# Fitting a helical minibinder to the Tdi1 C-terminal domain

How can a small protein cover a surface where greasy side chains lie beside charged ones? Burying hydrocarbon is usually favorable, but taking water away from a charge is costly unless a polar partner replaces it. This site, on the C-terminal domain-containing T6SS immunity protein Tdi1 from Ruminococcus, spreads that mixture across a helix, strands and loops.

The target sequence is: MFEKILGTSEKVGATSCANKEEFLEIAAGNSFLDGLFTFFRKEDVKKWQKIFKEVFPALKEELAFFGYDWLGRLYFVDSATDNVKMVDAFDCEFYATDMPFESFLDDIADDPDGFLAAEFYEEWVDENGDPDLKYGSCIGYKVPLFLNGAEDIDNLDVTDLEVYWTITGDLYN

The starting design, a 76-residue minibinder, is: SRLEAMNIPELLEEREHLREQKPIKLAKLLARYEQLKAEGAPPESAERVRKIYLDTLPMFDRLIEDVNAQLAILRQ

Predicted complex (target, then binder):
């Protein structure tokens, strides 16, 4: 299981695993697809639940984020549908992938420009150089869409993922 | 654009909202910056908040100017 996504990291030695739980243990804290997607460390899941509650204080559901992408978008499995959903700080909106966990990972491995906007990432890198993103960093929007920020590379900069979401909550609320 | 879809009453309401929110958002950002410094957070975290604070003032001014420009178009 998970051969496609595991094959996208040179640092992770495993080429397959038996189930989702084993995969998450292998992937935790590691980046895949040349930095386009990163899995959260197990110990950070509760921290992100607290951060996210501050951004959406009316949300009653506790979300378990498994990873984030280069744009700082957060990913979780929706318990009602068993499908991956994404939340974006740019507009503070939730997006359905309509794919279960393994299918989603296969899809981004097969077509990284689909959900992960790999061509947009390459455009940013062409202008700014390789960001060498550390765990907990992303390329986030300086001005969010709900404050009329443009969806272009001139409105992107390297930032700390926690600060990015915390400040988004301060501006959104 | 979102402003181009608005009528004059909606644009006037948006401008008032932006004028009211500007000092509120700037105060929240300043408080966040001071909180991070008081907690001994890494200097880079506080510096990123300071940069956002400094950018937010001209951002609100630009948003208000955009509303004024759209109002001028509709009032011709």
């Amino acid at each position: 299981m998970f051969e496609k996504i595991l094959g996208t990291s040179e640092k992770v030695g495993a080429t397959s695993c038996a189930n989702k739980e084993e995969f998450l243990e292998i992937a935790a804290g590691n980046s895949f697809l040349d930095g386009l997607f990163t899995f959260f460390r197990k110990e950070d899941v509760k921290k992100w639940q607290k951060i996210f509650k501050e951004v959406f204080p009316a949300l009653k559901e506790e979300l378990a984020f498994f990873g984030y992408d280069w744009l700082g978008r957060l990913y979780f499995v929706d318990s009602a549908t068993d499908n991956v959903k994404m939340v974006d700080a740019f507009d503070c909106e939730f997006y359905a992938t309509d794919m279960p966990f393994e299918s989603f990972l296969d899809d981004i491995a097969d077509d990284p420009d689909g959900f992960l906007a790999a061509e947009f990432y390459e455009e940013w890198v062409d202008e700014n150089g390789d960001p060498d993103l550390k765990y907990g960093s992303c390329i986030g929007y300086k001005v969010p869409l709900f404050l009329n920020g443009a969806e272009d590379i001139d409105n992107l900069d390297v930032t700390d993922l926690e600060v990015y979401w915390t400040i988004t909550g301060d501006l959104y609320n | 654009s979102r402003l181009e879809a608005m009528n004059i009453p909606e644009l006037l309401e948006e401008r008032e909202h932006l004028r009211e929110q500007k000092p509120i958002k700037l105060a929240k950002l300043l408080a966040r910056y001071e909180q991070l410094k008081a907690e001994g957070a890494p200097p880079e975290s506080a510096e990123r908040v300071r940069k956002i604070y400094l950018d937010t003032l001209p951002m609100f001014d630009r948003l208000i100017e955009d509303v004024n420009a759209q109002l001028a178009i509709l009032r011709q």

All structures and outcomes here are computed rather than measured, with effects on binding judged from the modelled interfaces. Each trial changes the running best and is compared with it.

## The target helix and the binder's outer surface

What does R32S do to the binder's first helix, where R32 rests against target T166 and forms a salt bridge with target D170? The variant underperforms in silico, so the starting design remains the running best. The calculation cannot place it on the target with confidence. Serine is short and uncharged, and probably cannot replace the arginine's pairing with the acid.

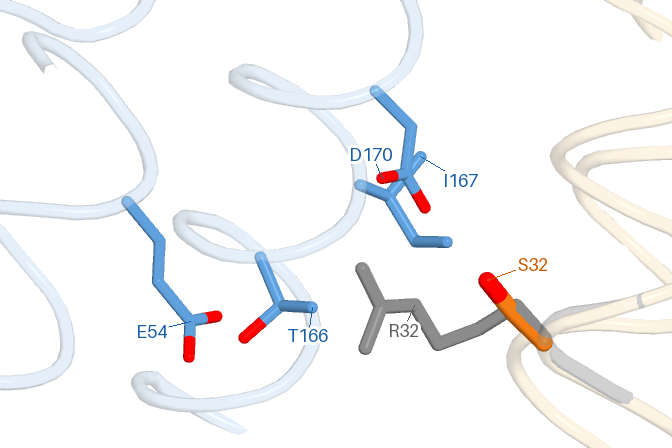
R32S is laid onto the earlier pose near target E54, T166, I167 and D170, with the old side chain gray, the new one orange and target residues blue. Here and below, any dashes link polar atoms that lie close in one sampled model; the text goes by what most predictions agree on, which may be fewer bonds.

Does P9E matter, given that binder P9, also in the first helix, has no consistent contact with the target? The change is predicted to be tolerated, but brings no gain and is not kept. Glutamate finds no partner either, which suggests that this position lies outside the interface.

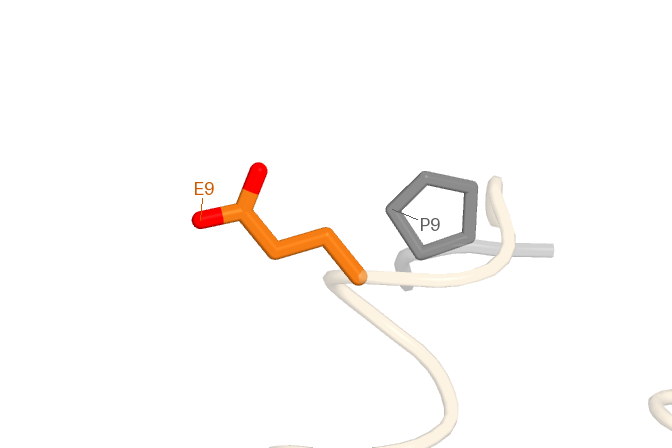
P9E is shown with no target residue close enough to draw.

In the binder's second helix, I52 lies against target I167, so what follows when I52V trims it by one carbon? The predicted effect is positive, and this variant becomes the running best. Valine still meets target I167, while binder L29 gains contact with target L171. The smaller side chain may let the neighboring hydrophobic surfaces settle together more comfortably.

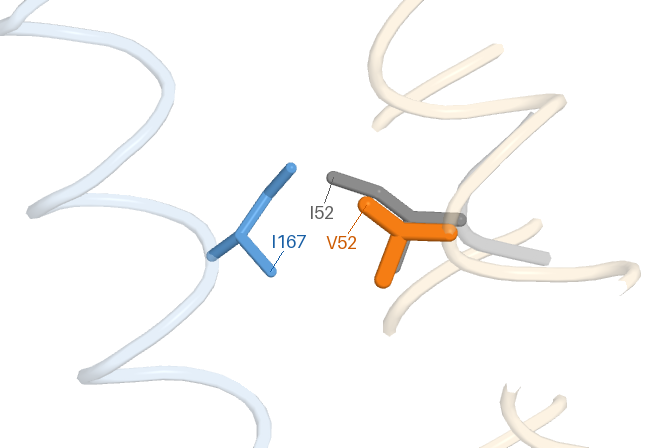
I52V is shown beside target I167.

## The target's chain end, loop and hydrophobic face

What happens when K28R, L29H and L63R come together? In the running best, binder K28 touches target D170 and hydrogen-bonds to the backbone of target N173, binder L29 meets target L171, and binder L63 covers target L147 and N148. The combination is disfavored by the calculation and is dropped.

The binder shifts, leaving its R28 without a stable partner. Its H29 hydrogen-bonds to target D170, and its R63 touches target L147 while bonding to the backbone of target F146. Binder K25 trades its backbone bonds with target L171 and N173 for bonding to the D170 backbone, and binder H17 takes up target N173. These new polar contacts apparently fail to repay the lost ones, though no single change can be blamed.

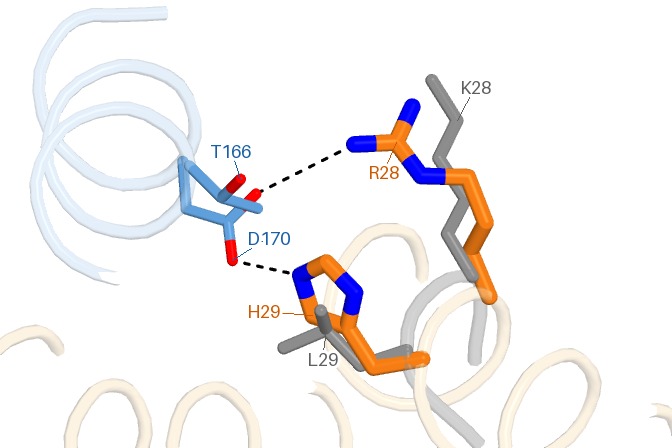
L29H and K28R are shown near target T166 and D170, with the old binder laid onto the new pose.

How does K51I fare, replacing a second-helix lysine that has no lasting contact with the target? Its predicted effect is neutral, and the running best keeps K51. Isoleucine does not engage the target either, so its hydrophobic surface probably goes unused.

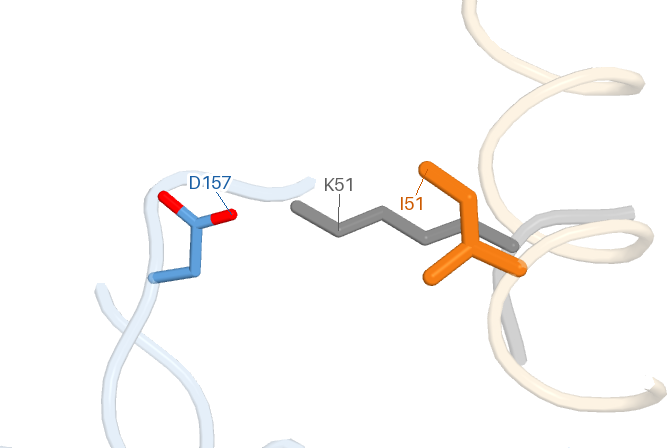
K51I is shown near target D157.

What comes of combining A46L, V52M and M59G in the second helix? Binder A46 has no regular target partner, V52 meets target I167, and M59 lies against V143 and L147 in the target's loop. The result is a poorer predicted binder and is set aside. No reliable pose emerges. Glycine removes the side chain covering the loop and tends to destabilize helices, while methionine may crowd position 52, but the trial cannot separate these possibilities.

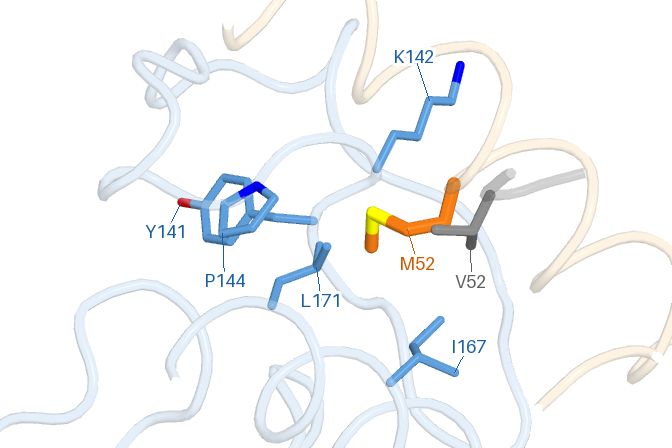
V52M is shown among target Y141, K142, P144, I167 and L171.

What does K28I do on its own, where the lysine lies along target D170 and bonds to the backbone of target N173? It is predicted to be severely damaging, and K28 stays. The variant has no dependable placement on the target. A plausible reason is that isoleucine has neither the reach nor the hydrogen-bond donor to serve this polar end of the target chain.

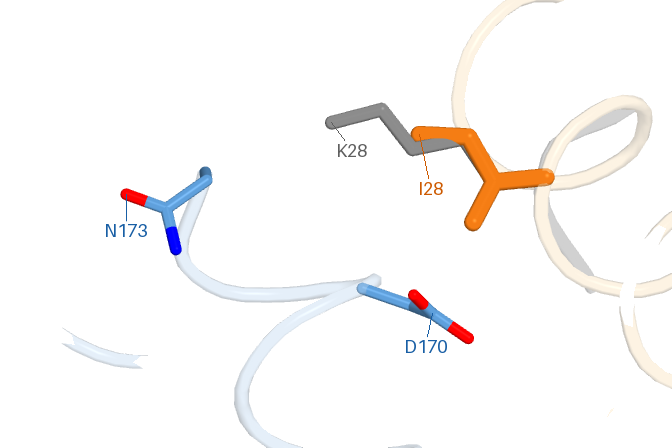
K28I is laid onto the earlier pose beside target D170 and N173.

How does the first helix respond to K28Q, L29F and R32H together? Binder K28 contacts target D170 and N173, L29 meets target L171, and R32 touches target T166 while pairing with D170. The variant underperforms in silico by a wide margin and is discarded. Its pose is too uncertain to assign contacts. Removing positive charges beside target D170 is a likely cost, and the bulkier phenylalanine may add to it.

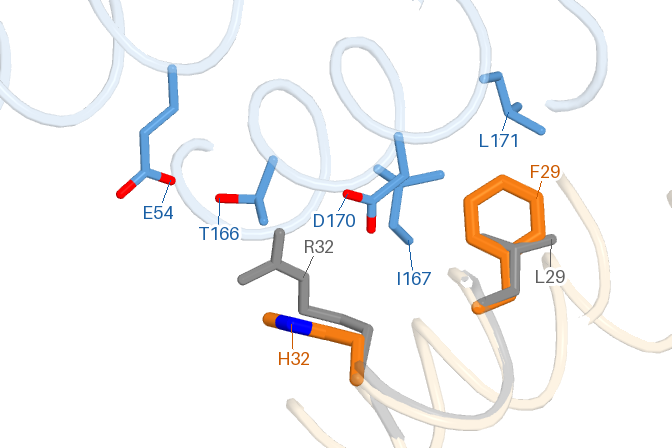
L29F and R32H are laid onto the earlier pose near target E54, T166, I167, D170 and L171.

## Along the target helix and its adjoining strand

Binder S45 only grazes target V163, so what does the larger side chain of S45I bring? The calculation shows no clear preference, and the change is not carried forward. Isoleucine reaches target D160, but binder L29 loses target L171, and binder R48 loses its hydrogen bond to target T159 and its contact with V163. The gain and the losses may roughly cancel.

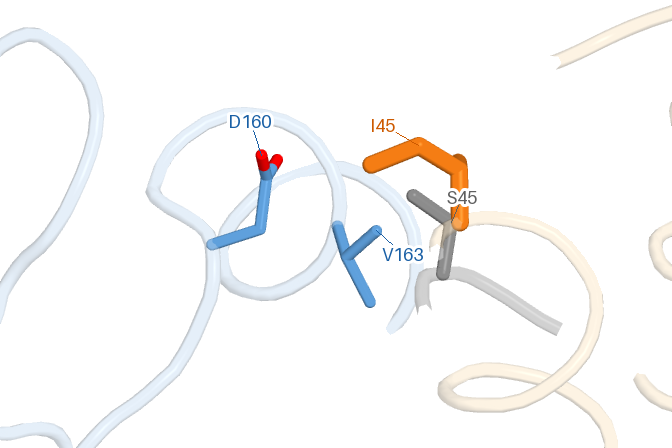
S45I is shown with target D160 and V163.

What is the effect of L29F, R32V and R48K across both helices? Beforehand, binder L29 touches target L171, R32 engages target T166 and D170, and R48 hydrogen-bonds to target T159 while leaning on V163. The set is strongly disfavored by the calculation, leaving the running best unchanged. No trustworthy arrangement of the complex is found. Valine cannot form the salt bridge with target D170, which may explain part of the decline, but the shares of L29F and R48K are unknown.

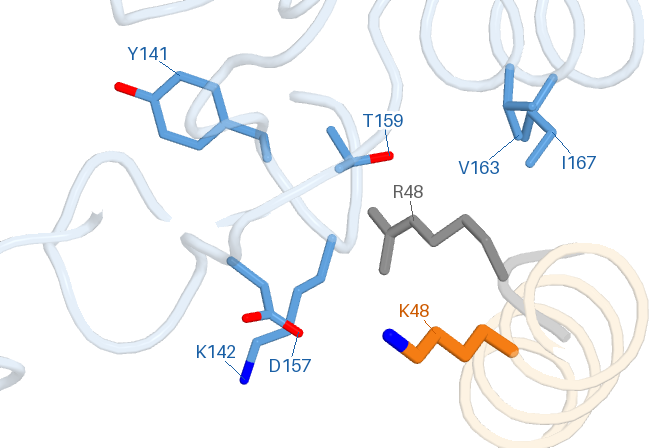
R48K is laid onto the earlier pose among target Y141, K142, D157, T159, V163 and I167.

How does V52F fare, putting an aromatic ring where valine meets target I167? The predicted effect is negative, and valine is retained. The model cannot settle on a convincing pose. With valine ahead of both isoleucine and phenylalanine, the likely lesson is that space is limited here.

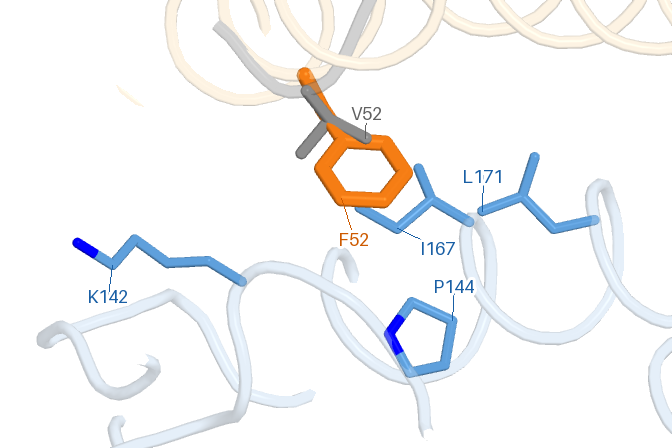
V52F is shown among target K142, P144, I167 and L171.

What follows from K25E, K51A and L63V? Binder K25 touches target L171 and bonds to the backbones of L171 and N173, K51 has no consistent partner, and L63 covers target L147 and N148. The combination is predicted to be damaging and is not kept. The binder adopts a different pose, with its E25 against the like-charged target D170. Its A51 remains unengaged, and its V63 reaches only target L147. Repulsion and lost backbone bonds make K25E a reasonable suspect, although it is not tested alone.

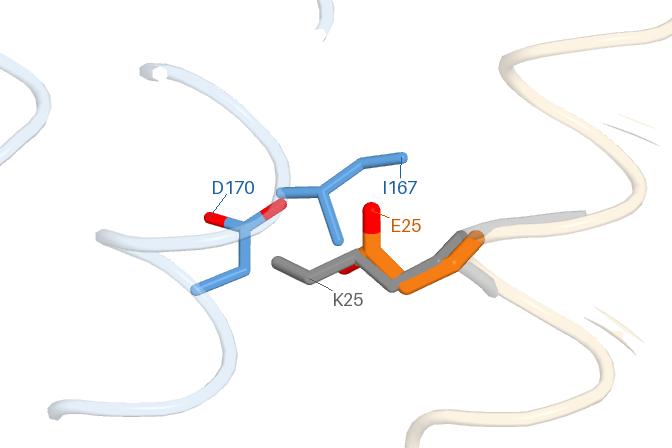
K25E is shown near target I167 and D170, with the old binder laid onto the new pose.

What does R32H do by itself, replacing the arginine that touches target T166 and forms a salt bridge with D170? It gives a poorer predicted binder, so R32 remains. Histidine keeps the contact with target T166 and hydrogen-bonds to D170, but the salt bridge disappears and binder L29 loses target L171. Histidine is mostly uncharged at neutral pH, so this result and R32S both suggest that the position benefits from positive charge and reach.

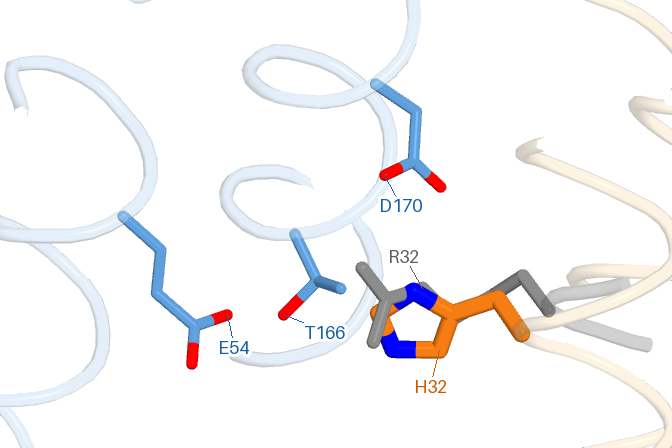
R32H is shown with target E54, T166 and D170.

## The target's strands and neighboring loop

Binder R48 hydrogen-bonds to target T159 and lies against T159 and V163, so what happens with R48F? The variant greatly outperforms the running best in silico and takes its place. The ring contacts target G140, K142, D157, T159, Y164 and I167, spanning strands and helix. Binder L36 now meets target V163, and binder K51 and V52 reach target K142. Meanwhile, backbone bonds from binder K25 to target L171 and from binder K28 to target N173 are lost.

Phenylalanine probably fills this recess better than a flexible, charged arginine. Even polar residues such as lysine and threonine offer carbon surfaces on which a ring can rest.

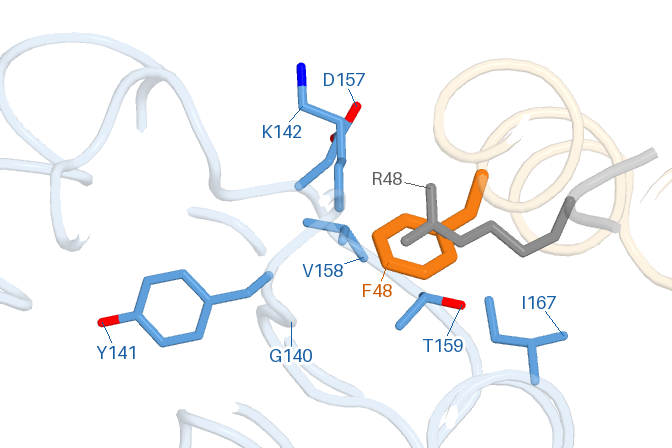
R48F is shown among target G140, Y141, K142, D157, V158, T159 and I167.

What do S45H, T56V and L63M do along the second helix? Binder S45 only brushes target D160 and V163, T56 skims target K142, V143, L147 and L171, and L63 touches target L147. Together the changes are predicted to be advantageous, and all are kept. Binder H45 sits against target D160 and V163, V56 against target L147, and M63 against target L147 and N148.

The backbone bonds lost in the previous trial return, and binder K28 also bonds to the backbone of target D170. Binder F48 gives up target G140, and binder K51 gives up target K142. Closer packing along the helix may explain the gain, but the credit belongs to the set.

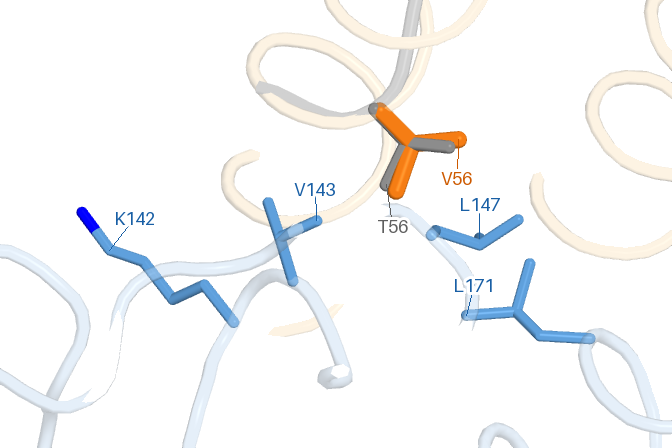
T56V is shown with target K142, V143, L147 and L171.

## The interface as a whole

The overall best carries S45H, R48F, I52V, T56V and L63M. It is a far better predicted binder than the start, and its interface is modelled with confidence.

Its sequence is: SRLEAMNIPELLEEREHLREQKPIKLAKLLARYEQLKAEGAPPEHAEFVRKVYLDVLPMFDRMIEDVNAQLAILRQ

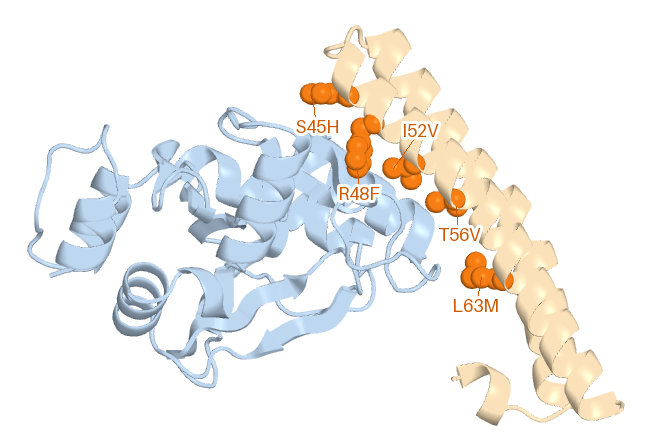
The final complex is shown with the target pale blue, the binder pale orange and the side chains that differ from the start as orange spheres.

The predictions favor a hydrophobic center with an aromatic ring at binder position 48, between the target's strands and helix, and a compact valine at 52, against target I167. Beside it, they favor long, positive side chains at binder positions 28 and 32, facing target D170 and the chain end. Single changes support each of these preferences.

Other features rest on combined changes or modelled contacts alone. Binder K25 donates hydrogen bonds to the target's terminal backbone, while binder L29, L36 and V49 give the target helix a nonpolar cover, with H45 at its edge. Binder V56, M59, F60 and M63 supply hydrophobic surface for the loop around target L147. Binder K51 and D55 form salt bridges with target D157 and K142, respectively.

The calculations disfavor removing the positive charge at binder position 28 or 32, or putting a bulky residue at 52. Less certainly, they argue against an acid at 25 and glycine at 59. Extra hydrophobicity alone brings no predicted gain at 45 or 51, so it seems best placed where the target offers a recess to fill.